Side-chain edits in a minibinder against a GxxExxY protein

The starting design was a 92-residue minibinder modelled against a GxxExxY protein. Every structure and binding outcome described here was predicted by computer, and none was measured.

Target sequence: MDSTSRSYEPIPEKVEKTASLVIDAAYAVHTGRGPGLLESVYEGLSYELMKKGAIVECQVMLPIFYDNIRLKSSLRIDLLVNQCLIVIKSIEAILPVHVAQVLTYLKLSGCRLALLINFNTTSLNNGVKRIIL

Starting binder sequence: EPNFDFDSNEYYIGPGAFKPYTRKIFIKEIAKQLGISEEELISKVINDAKKNLSPEQFEIIERKLKEPEAGANIFSLLLGEWATDNLIKKLQ

This is the structural model for those sequences.
Amino acid sequence: MDSTSRSYEPIPEKVEKTASLVIDAAYAVHTGRGPGLLESVYEGLSYELMKKGAIVECQVMLPIFYDNIRLKSSLRIDLLVNQCLIVIKSIEAILPVHVAQVLTYLKLSGCRLALLINFNTTSLNNGVKRIIL
Amino acid sequence: EPNFDFDSNEYYIGPGAFKPYTRKIFIKEIAKQLGISEEELISKVINDAKKNLSPEQFEIIERKLKEPEAGANIFSLLLGEWATDNLIKKLQ
């Protein structure tokens, strides 16, 4: 265990397997289409995931509440697959503000695991961040 | 302690993600990212909330923002909303 080790409930194996499927699908999309076109990435990733037998929810709306006060805006999740949130970017670099966004999504959805994937990379490994609440 | 190495490929934040300490870290790092002061970032987030809420609702939120635990939780939600609508969509 490293110096940041702490006791926390493990991510369920089913959710971890889903994350692996998402990464595999992301590689297929990245290899076949290259970076750049975000709409094409959404369609391609959904297609590849459905081929693997996954049930994919797209553009999932999350209202923002504090107690009984509905904030005016709602957040929109790009893809949701079996309690794994998928946030897709095509940007120069993943920044702290993007991590803050994903943490809010996890809080509002009740999910514990998200994959933040930036398709604007030469190697997809450098564009994937795993975020756990 | 939460993991705050933003160069890492994995972030375990855990139950403390919306605690006051964690809020301060994200405010610092996002303000640094944007090249503005922390005070300016906070003002932008709160002013956006003020425009989006009734005066009565905003008064409740503003009062809660002064509480350590509730304030950190609310601000994290307001920050996420502000960032999504005003910053992240423009960066994509």

The binder's segment from Ser8 to Ile13 lay along the target's C-terminal strand, making backbone hydrogen bonds to Lys129, Arg130 and Ile132. Binder Phe6, Phe18 and the first helix covered the largely nonpolar face of the target helix running from Pro96 to Leu108. The binder's fourth helix reached from that helix to a target loop carrying Tyr66, Ile69 and Leu71, where its third helix also rested. Each mutant was built on the best design so far, called the incumbent, and all edits were to the binder.

1. The first mutant combined p.Asn9Met and p.Leu78Ala. Asn9 had shared a backbone hydrogen bond with target Arg130, and Leu78 had rested against target Leu71. With both in place, the target was predicted to be engaged far worse than by the starting design. No reliable complex emerged. Alanine may have left a gap beside Leu71, but either edit could have been responsible.

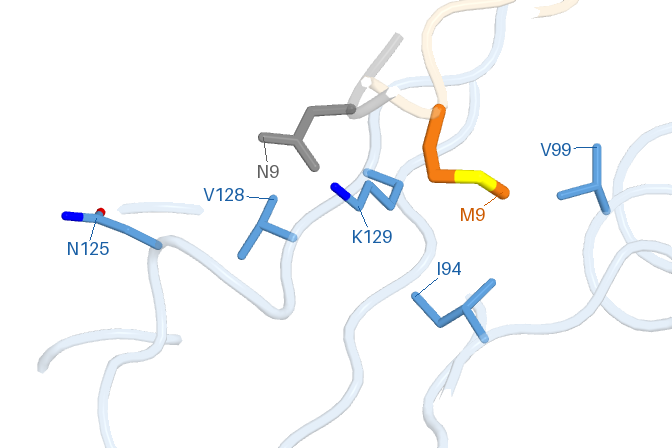
The p.Asn9Met site, with the old side chain gray, the new one orange, and target residues including Val128 and Lys129 blue. Each close-up shows one of several predicted models, with close polar atoms joined by dashes; the text counts only contacts that most of the models share.

2. The edits p.Leu53Tyr and p.Leu78Ile changed two leucines that both touched target Leu71. Relative to the incumbent, the pair was predicted to strongly disfavor complex formation. The binder could not be placed with confidence. A bulkier ring and a side chain branched nearer the backbone may have fitted poorly around Leu71, though their effects were not separated.

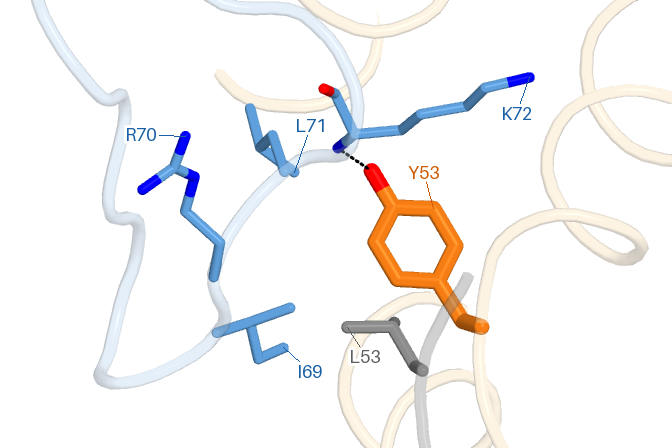
The p.Leu53Tyr site beside target Ile69, Arg70, Leu71 and Lys72.

3. The single edit p.Phe18Pro replaced a loop residue that lay against target Leu103 and Lys107. Computed binding strength was far lower than for the incumbent. The model gave no dependable arrangement. Proline removes a broad nonpolar surface and restricts the backbone, and either change could have unsettled this loop.

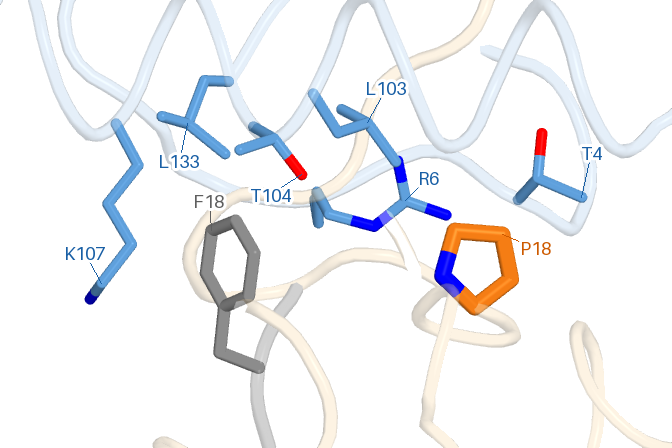
The p.Phe18Pro mutant laid onto the earlier design's pose, near target Leu103, Thr104 and Lys107.

4. Next came p.Phe6Met and p.Gln33Met. Phe6 had covered target Pro96 and Val99, while Gln33 had touched target Leu95. Modelled with the target, this mutant was seemingly a weaker binder. Its contacts were too uncertain to read. Flexible methionine may cover the start of the target helix less well than a rigid ring, but the loss of glutamine could also have mattered.

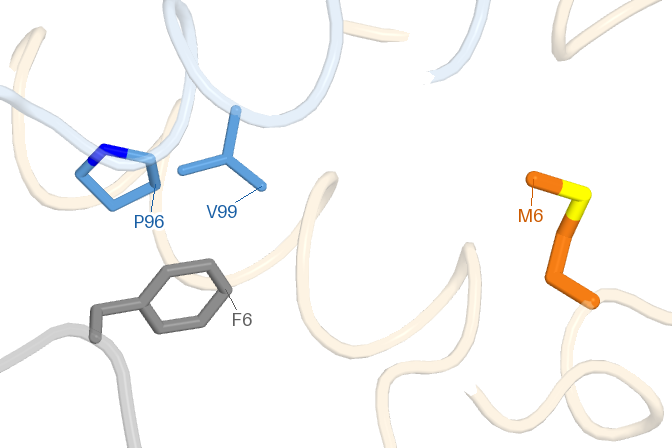
The p.Phe6Met site laid onto the earlier design's pose, with target Pro96 and Val99.

5. The edit p.Ile13Phe altered a residue that touched target Leu103 and shared a backbone hydrogen bond with target Ile132. The predicted outcome for binding was an improvement, and this mutant became the incumbent. Phe13 kept both contacts and also reached target Val99 and Ile131, while binder Glu81 picked up target Leu71. The larger ring probably filled the hydrophobic space between the target's helix and strand more completely.

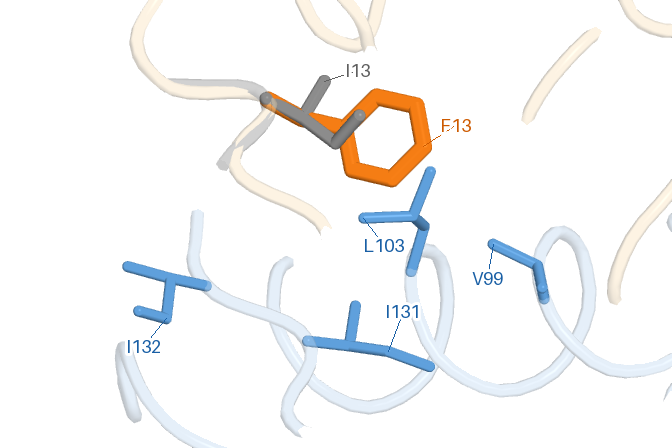
The p.Ile13Phe site among target Val99, Leu103, Ile131 and Ile132.

6. This mutant carried p.Phe4Arg and p.Gly14Ser. Phe4 had no consistent target contact, and Gly14 only grazed target Ile132 and Leu133. The modelled association was far weaker than for the incumbent. No trustworthy placement was found, and the old contacts did not explain the loss. The loop may have needed glycine's backbone freedom, or Phe4 may have supported the binder's own fold.

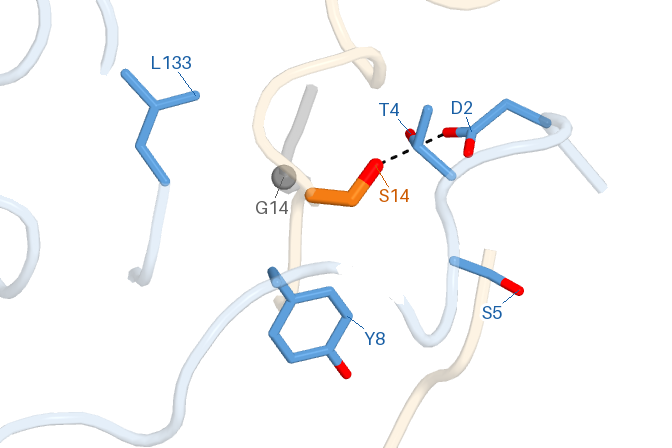
The p.Gly14Ser site with target residues including Tyr8 and Leu133.

7. The edit p.Tyr12Val shortened a strand residue that contacted target Tyr8 and Ile132. With valine in place, the target was predicted to be engaged about as well as by the incumbent, which was retained. Val12 still met Ile132 but no longer reached Tyr8. That contact seemed dispensable, or valine's preference for strands made up for it.

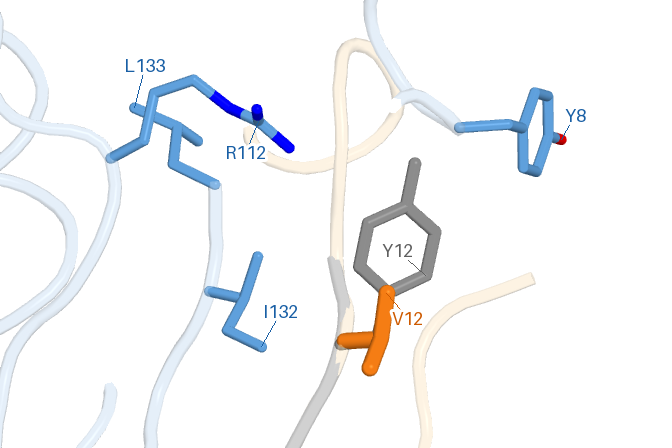
The p.Tyr12Val site near target Tyr8, Arg112, Ile132 and Leu133.

8. The edit p.Phe18Pro returned, now in the design carrying Phe13, where Phe18 touched target Leu103, Lys107 and Leu133. Relative to the incumbent, it was predicted to disfavor complex formation. Pro18 made no lasting target contact. Elsewhere, binder Gln33 traded target Val97 for Pro96, binder Ile61 reached target Leu71, and binder Ser76 hydrogen-bonded to target Lys107. These adjustments apparently could not replace the ring's packing.

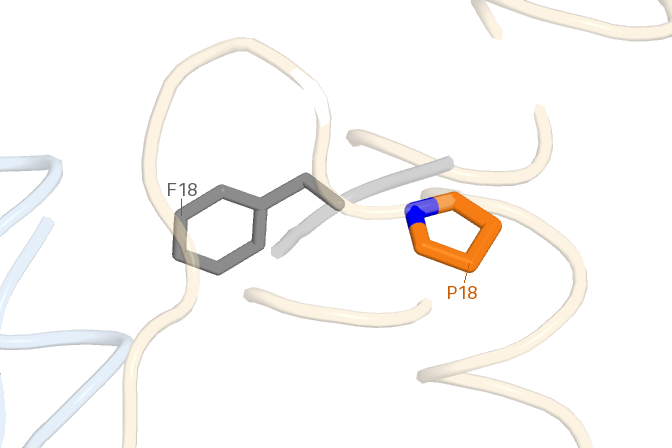
The p.Phe18Pro site with the old binder laid onto the new pose and no target residue close enough to draw.

9. The edits p.Phe18Ile and p.Asn52His changed the same phenylalanine along with an asparagine that leaned on target Lys72. Expected binding strength was far below the incumbent's. No clear binding mode was obtained. Hydrophobicity without the ring's shape may have been insufficient at position 18, although the histidine could equally have disturbed contact with the target loop.

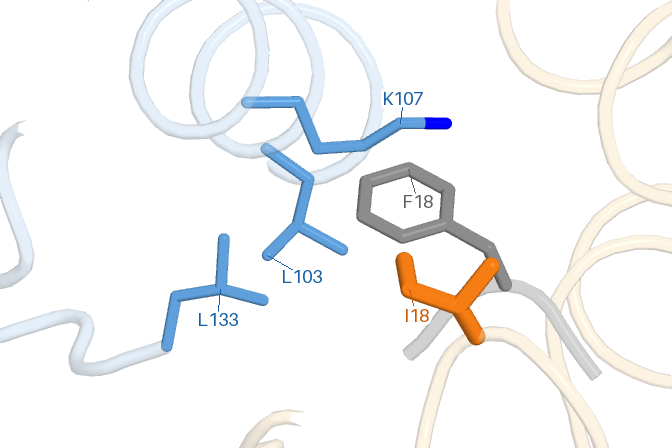
The p.Phe18Ile site with target Leu103, Lys107 and Leu133.

10. The edit p.Tyr21Lys fell in the first helix, at a position with no persistent target contact. The modelled mutant was seemingly a stronger binder and became the incumbent. Lys21 made no regular contact either, but binder Glu10 gained a hydrogen bond to target Tyr8, and binder Ile61 met target Leu71. The benefit was presumably indirect, since contacts at the edited position did not explain it.

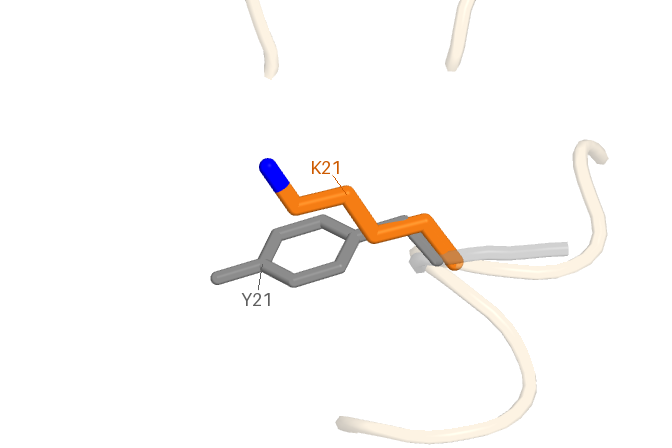
The p.Tyr21Lys site, with no target residue near enough to be shown.

11. The edit p.Tyr12Gln put a polar side chain where tyrosine had touched target Tyr8 and Ile132. Predicted binding was essentially unchanged, so the incumbent stayed. Gln12 kept both neighbors. Target Tyr8 lost its hydrogen bond to binder Glu10 and gained one to the backbone of binder Phe13, while the backbone of binder Asp7 bonded to target Lys129. As with valine, an aromatic ring seemed unnecessary here.

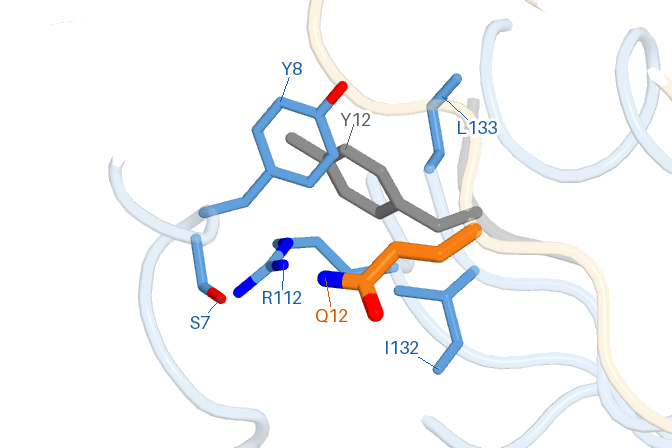
The p.Tyr12Gln site with target residues including Tyr8 and Ile132.

12. The edits p.Phe18Glu and p.Gln57Asp introduced two acids. Phe18 had covered target Leu103, Lys107 and Leu133, and Gln57 had touched target Ile69. The computed association was far weaker than the incumbent's. The complex was too uncertain to interpret. Burying a charge against leucine or isoleucine is costly, which could have hurt at either site despite the nearby target lysine.

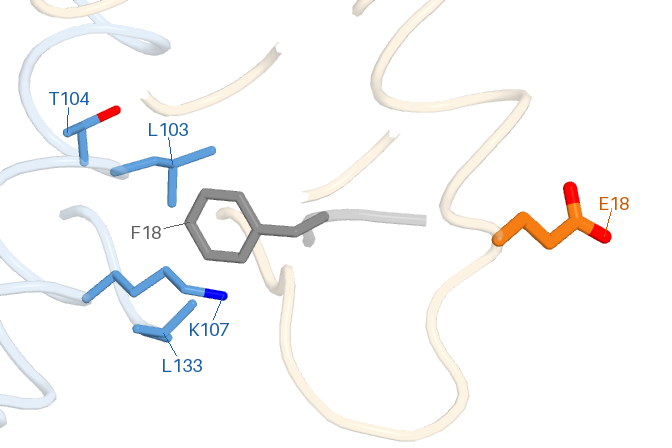
The p.Phe18Glu site laid onto the earlier design's pose, near target Leu103, Lys107 and Leu133.

13. This mutant paired p.Tyr12Leu with p.Leu79Phe. Tyr12 had contacted target Tyr8 and Ile132, and Leu79 had sat against target Ala100. With these edits, predicted engagement of the target was far worse than for the incumbent. There was no reliable geometry to inspect. Because position 12 had tolerated valine and glutamine, crowding by Phe79 was the likelier cause, though it was never tested alone.

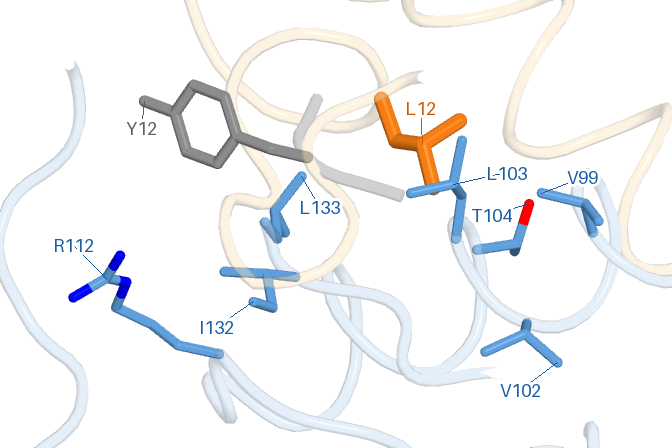
The p.Tyr12Leu site laid onto the earlier design's pose, with target residues including Leu103, Ile132 and Leu133.

14. The edits p.Glu29Ala and p.Ser76Leu changed two helical positions. Glu29 had rested on target Pro96, and the Ser76 backbone had hydrogen-bonded to target Thr104. Together they were predicted to favor complex formation, and both were carried forward. Ala29 still met Pro96, whereas Leu76 only brushed Thr104. Binder Ile88 gained contact with target Gln101, while binder Ile61 lost target Leu71 and binder Asn73 lost a hydrogen bond to target Lys107. Both new residues suit helices and are less polar, which may have helped beside this nonpolar surface, but neither could be credited alone.

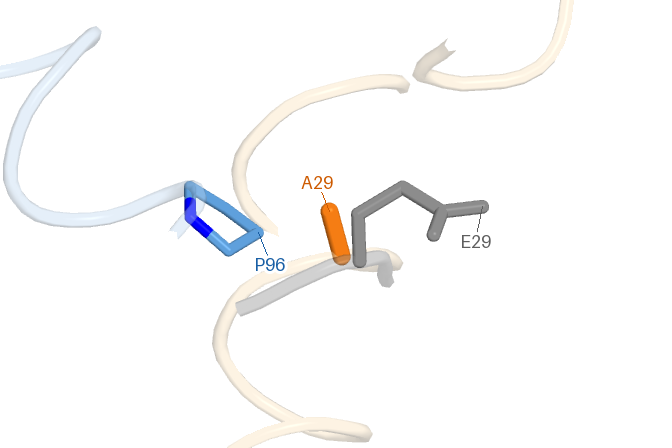
The p.Glu29Ala site next to target Pro96.

15. Next were p.Glu10Phe and p.Phe26Trp. Glu10 had touched target Ile132 and formed a salt bridge with target Arg130, and Phe26 had covered target Val99, Ala100 and Leu103. Modelled binding strength was lower than for the incumbent. Phe10 kept the packing without the salt bridge, Trp26 additionally reached target Pro96, and binder Ile61 exchanged target Tyr66 for Leu71. Losing the charge pair may have outweighed the added surface, or tryptophan may have been too bulky.

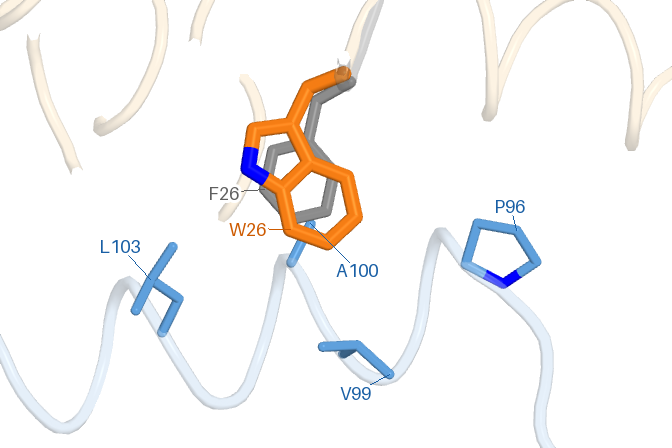
The p.Phe26Trp site over target Pro96, Val99, Ala100 and Leu103.

16. This mutant combined p.Tyr11Asp and p.Gly14Phe. Tyr11 had lain against target Lys129 and Ile131, with backbone hydrogen bonds to target Arg130 and Ile132, while Gly14 had skimmed target Ile132 and Leu133. In the model it was seemingly a weaker binder. Asp11 took over the Arg130 salt bridge from binder Glu10, binder Tyr12 paired with the Arg130 backbone, and Phe14 made the contacts previously held by Phe13. The strand appeared to have slipped by one residue into a less favorable register.

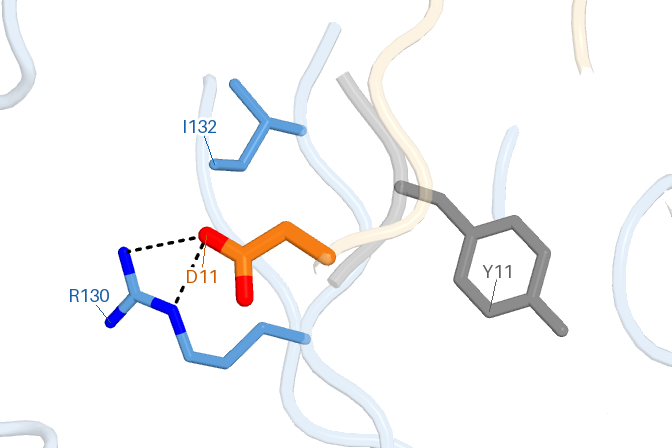
The p.Tyr11Asp site with the old binder laid onto the new pose, beside target Arg130 and Ile132.

17. The edit p.Phe13Val replaced the ring lying among target Val99, Leu103 and Ile131. The predicted outcome for binding was a decline. Val13 kept Leu103 and the backbone hydrogen bond to target Ile132 but lost the other two neighbors. It thus resembled the original isoleucine, supporting the idea that this space needed a longer reach.

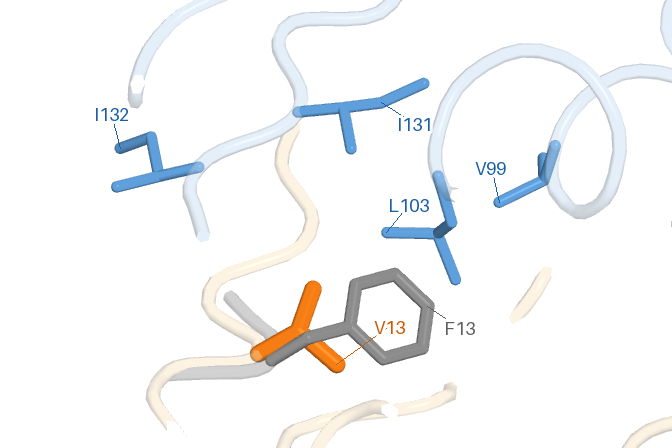
The p.Phe13Val site with target Val99, Leu103, Ile131 and Ile132.

18. The edit p.Lys64His changed a third-helix residue that by then had no stable target contact. The computed association was about as strong as the incumbent's, and the edit was not kept. His64 lay against target Tyr66 and hydrogen-bonded to it. Binder Asn73 and Leu87 gained target Lys107 and His98 respectively, while binder Ile88 lost target Gln101. The new hydrogen bonds may have done little more than replace bonds to water.

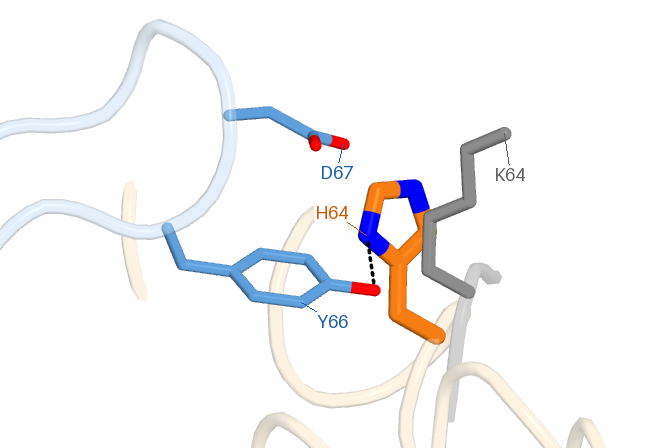
The p.Lys64His site beside target Tyr66 and Asp67.

19. The edits p.Asp85Glu and p.Leu87Val both fell in the fourth helix. Asp85 had grazed target Ser73, and Leu87 had rested on target Val97. With both in place, the target was predicted to be engaged better than by the incumbent, and the pair was kept. Glu85 lightly touched target Ser74 and Leu75, and Val87 retained Val97. Binder Asn52 gained packing against target Leu71 and hydrogen bonds to the backbones of target Lys72 and Ser73. The pair may have let the target loop settle closer to the binder.

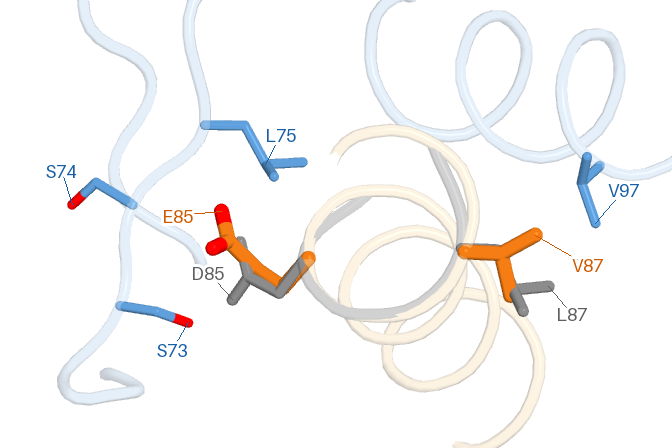
The p.Leu87Val and p.Asp85Glu sites with target Ser73, Ser74, Leu75 and Val97.

Mutant 19 was the best design overall and was predicted to bind far better than the start. It carried p.Ile13Phe, p.Tyr21Lys, p.Glu29Ala, p.Ser76Leu, p.Asp85Glu and p.Leu87Val, and its interface was modelled with confidence.

Final binder sequence: EPNFDFDSNEYYFGPGAFKPKTRKIFIKAIAKQLGISEEELISKVINDAKKNLSPEQFEIIERKLKEPEAGANIFLLLLGEWATENVIKKLQ

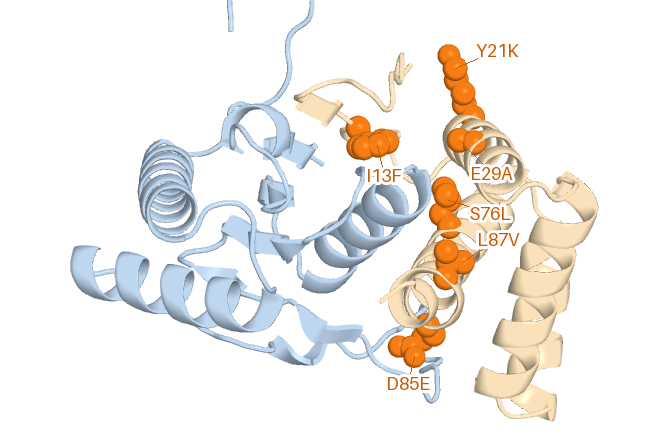
The whole final complex, with the target pale blue, the binder pale orange and the side chains that differ from the start as orange spheres.

Against this target, the predictions favored a binder strand paired in register with target Arg130 and Ile132. On the binder, that meant keeping Glu10 for its salt bridge, Tyr11 for packing and glycine at position 14, although each was changed only alongside another edit. Position 12 was more forgiving, accepting valine or glutamine.

The clearest preferences were for phenylalanine at binder position 13, where it outdid isoleucine and valine between the target's helix and strand, and at position 18, over target Leu103 and Lys107. Binder Phe6, Phe26, Ile30 and Ile88 completed the nonpolar cover of the target helix. At the target loop, the favored design kept binder Leu53 and Leu78 against Leu71, with binder Asn52 and Glu81 supplying hydrogen bonds. Binder Lys21 was favored without touching the target, while Ala29 with Leu76, and Glu85 with Val87, were supported only as pairs.

The predictions argued against smaller branched residues at binder position 13 and proline at 18. More tentatively, they disfavored acids facing the target's hydrophobic patches, extra bulk at binder position 79, and sequence changes that let the strand slip.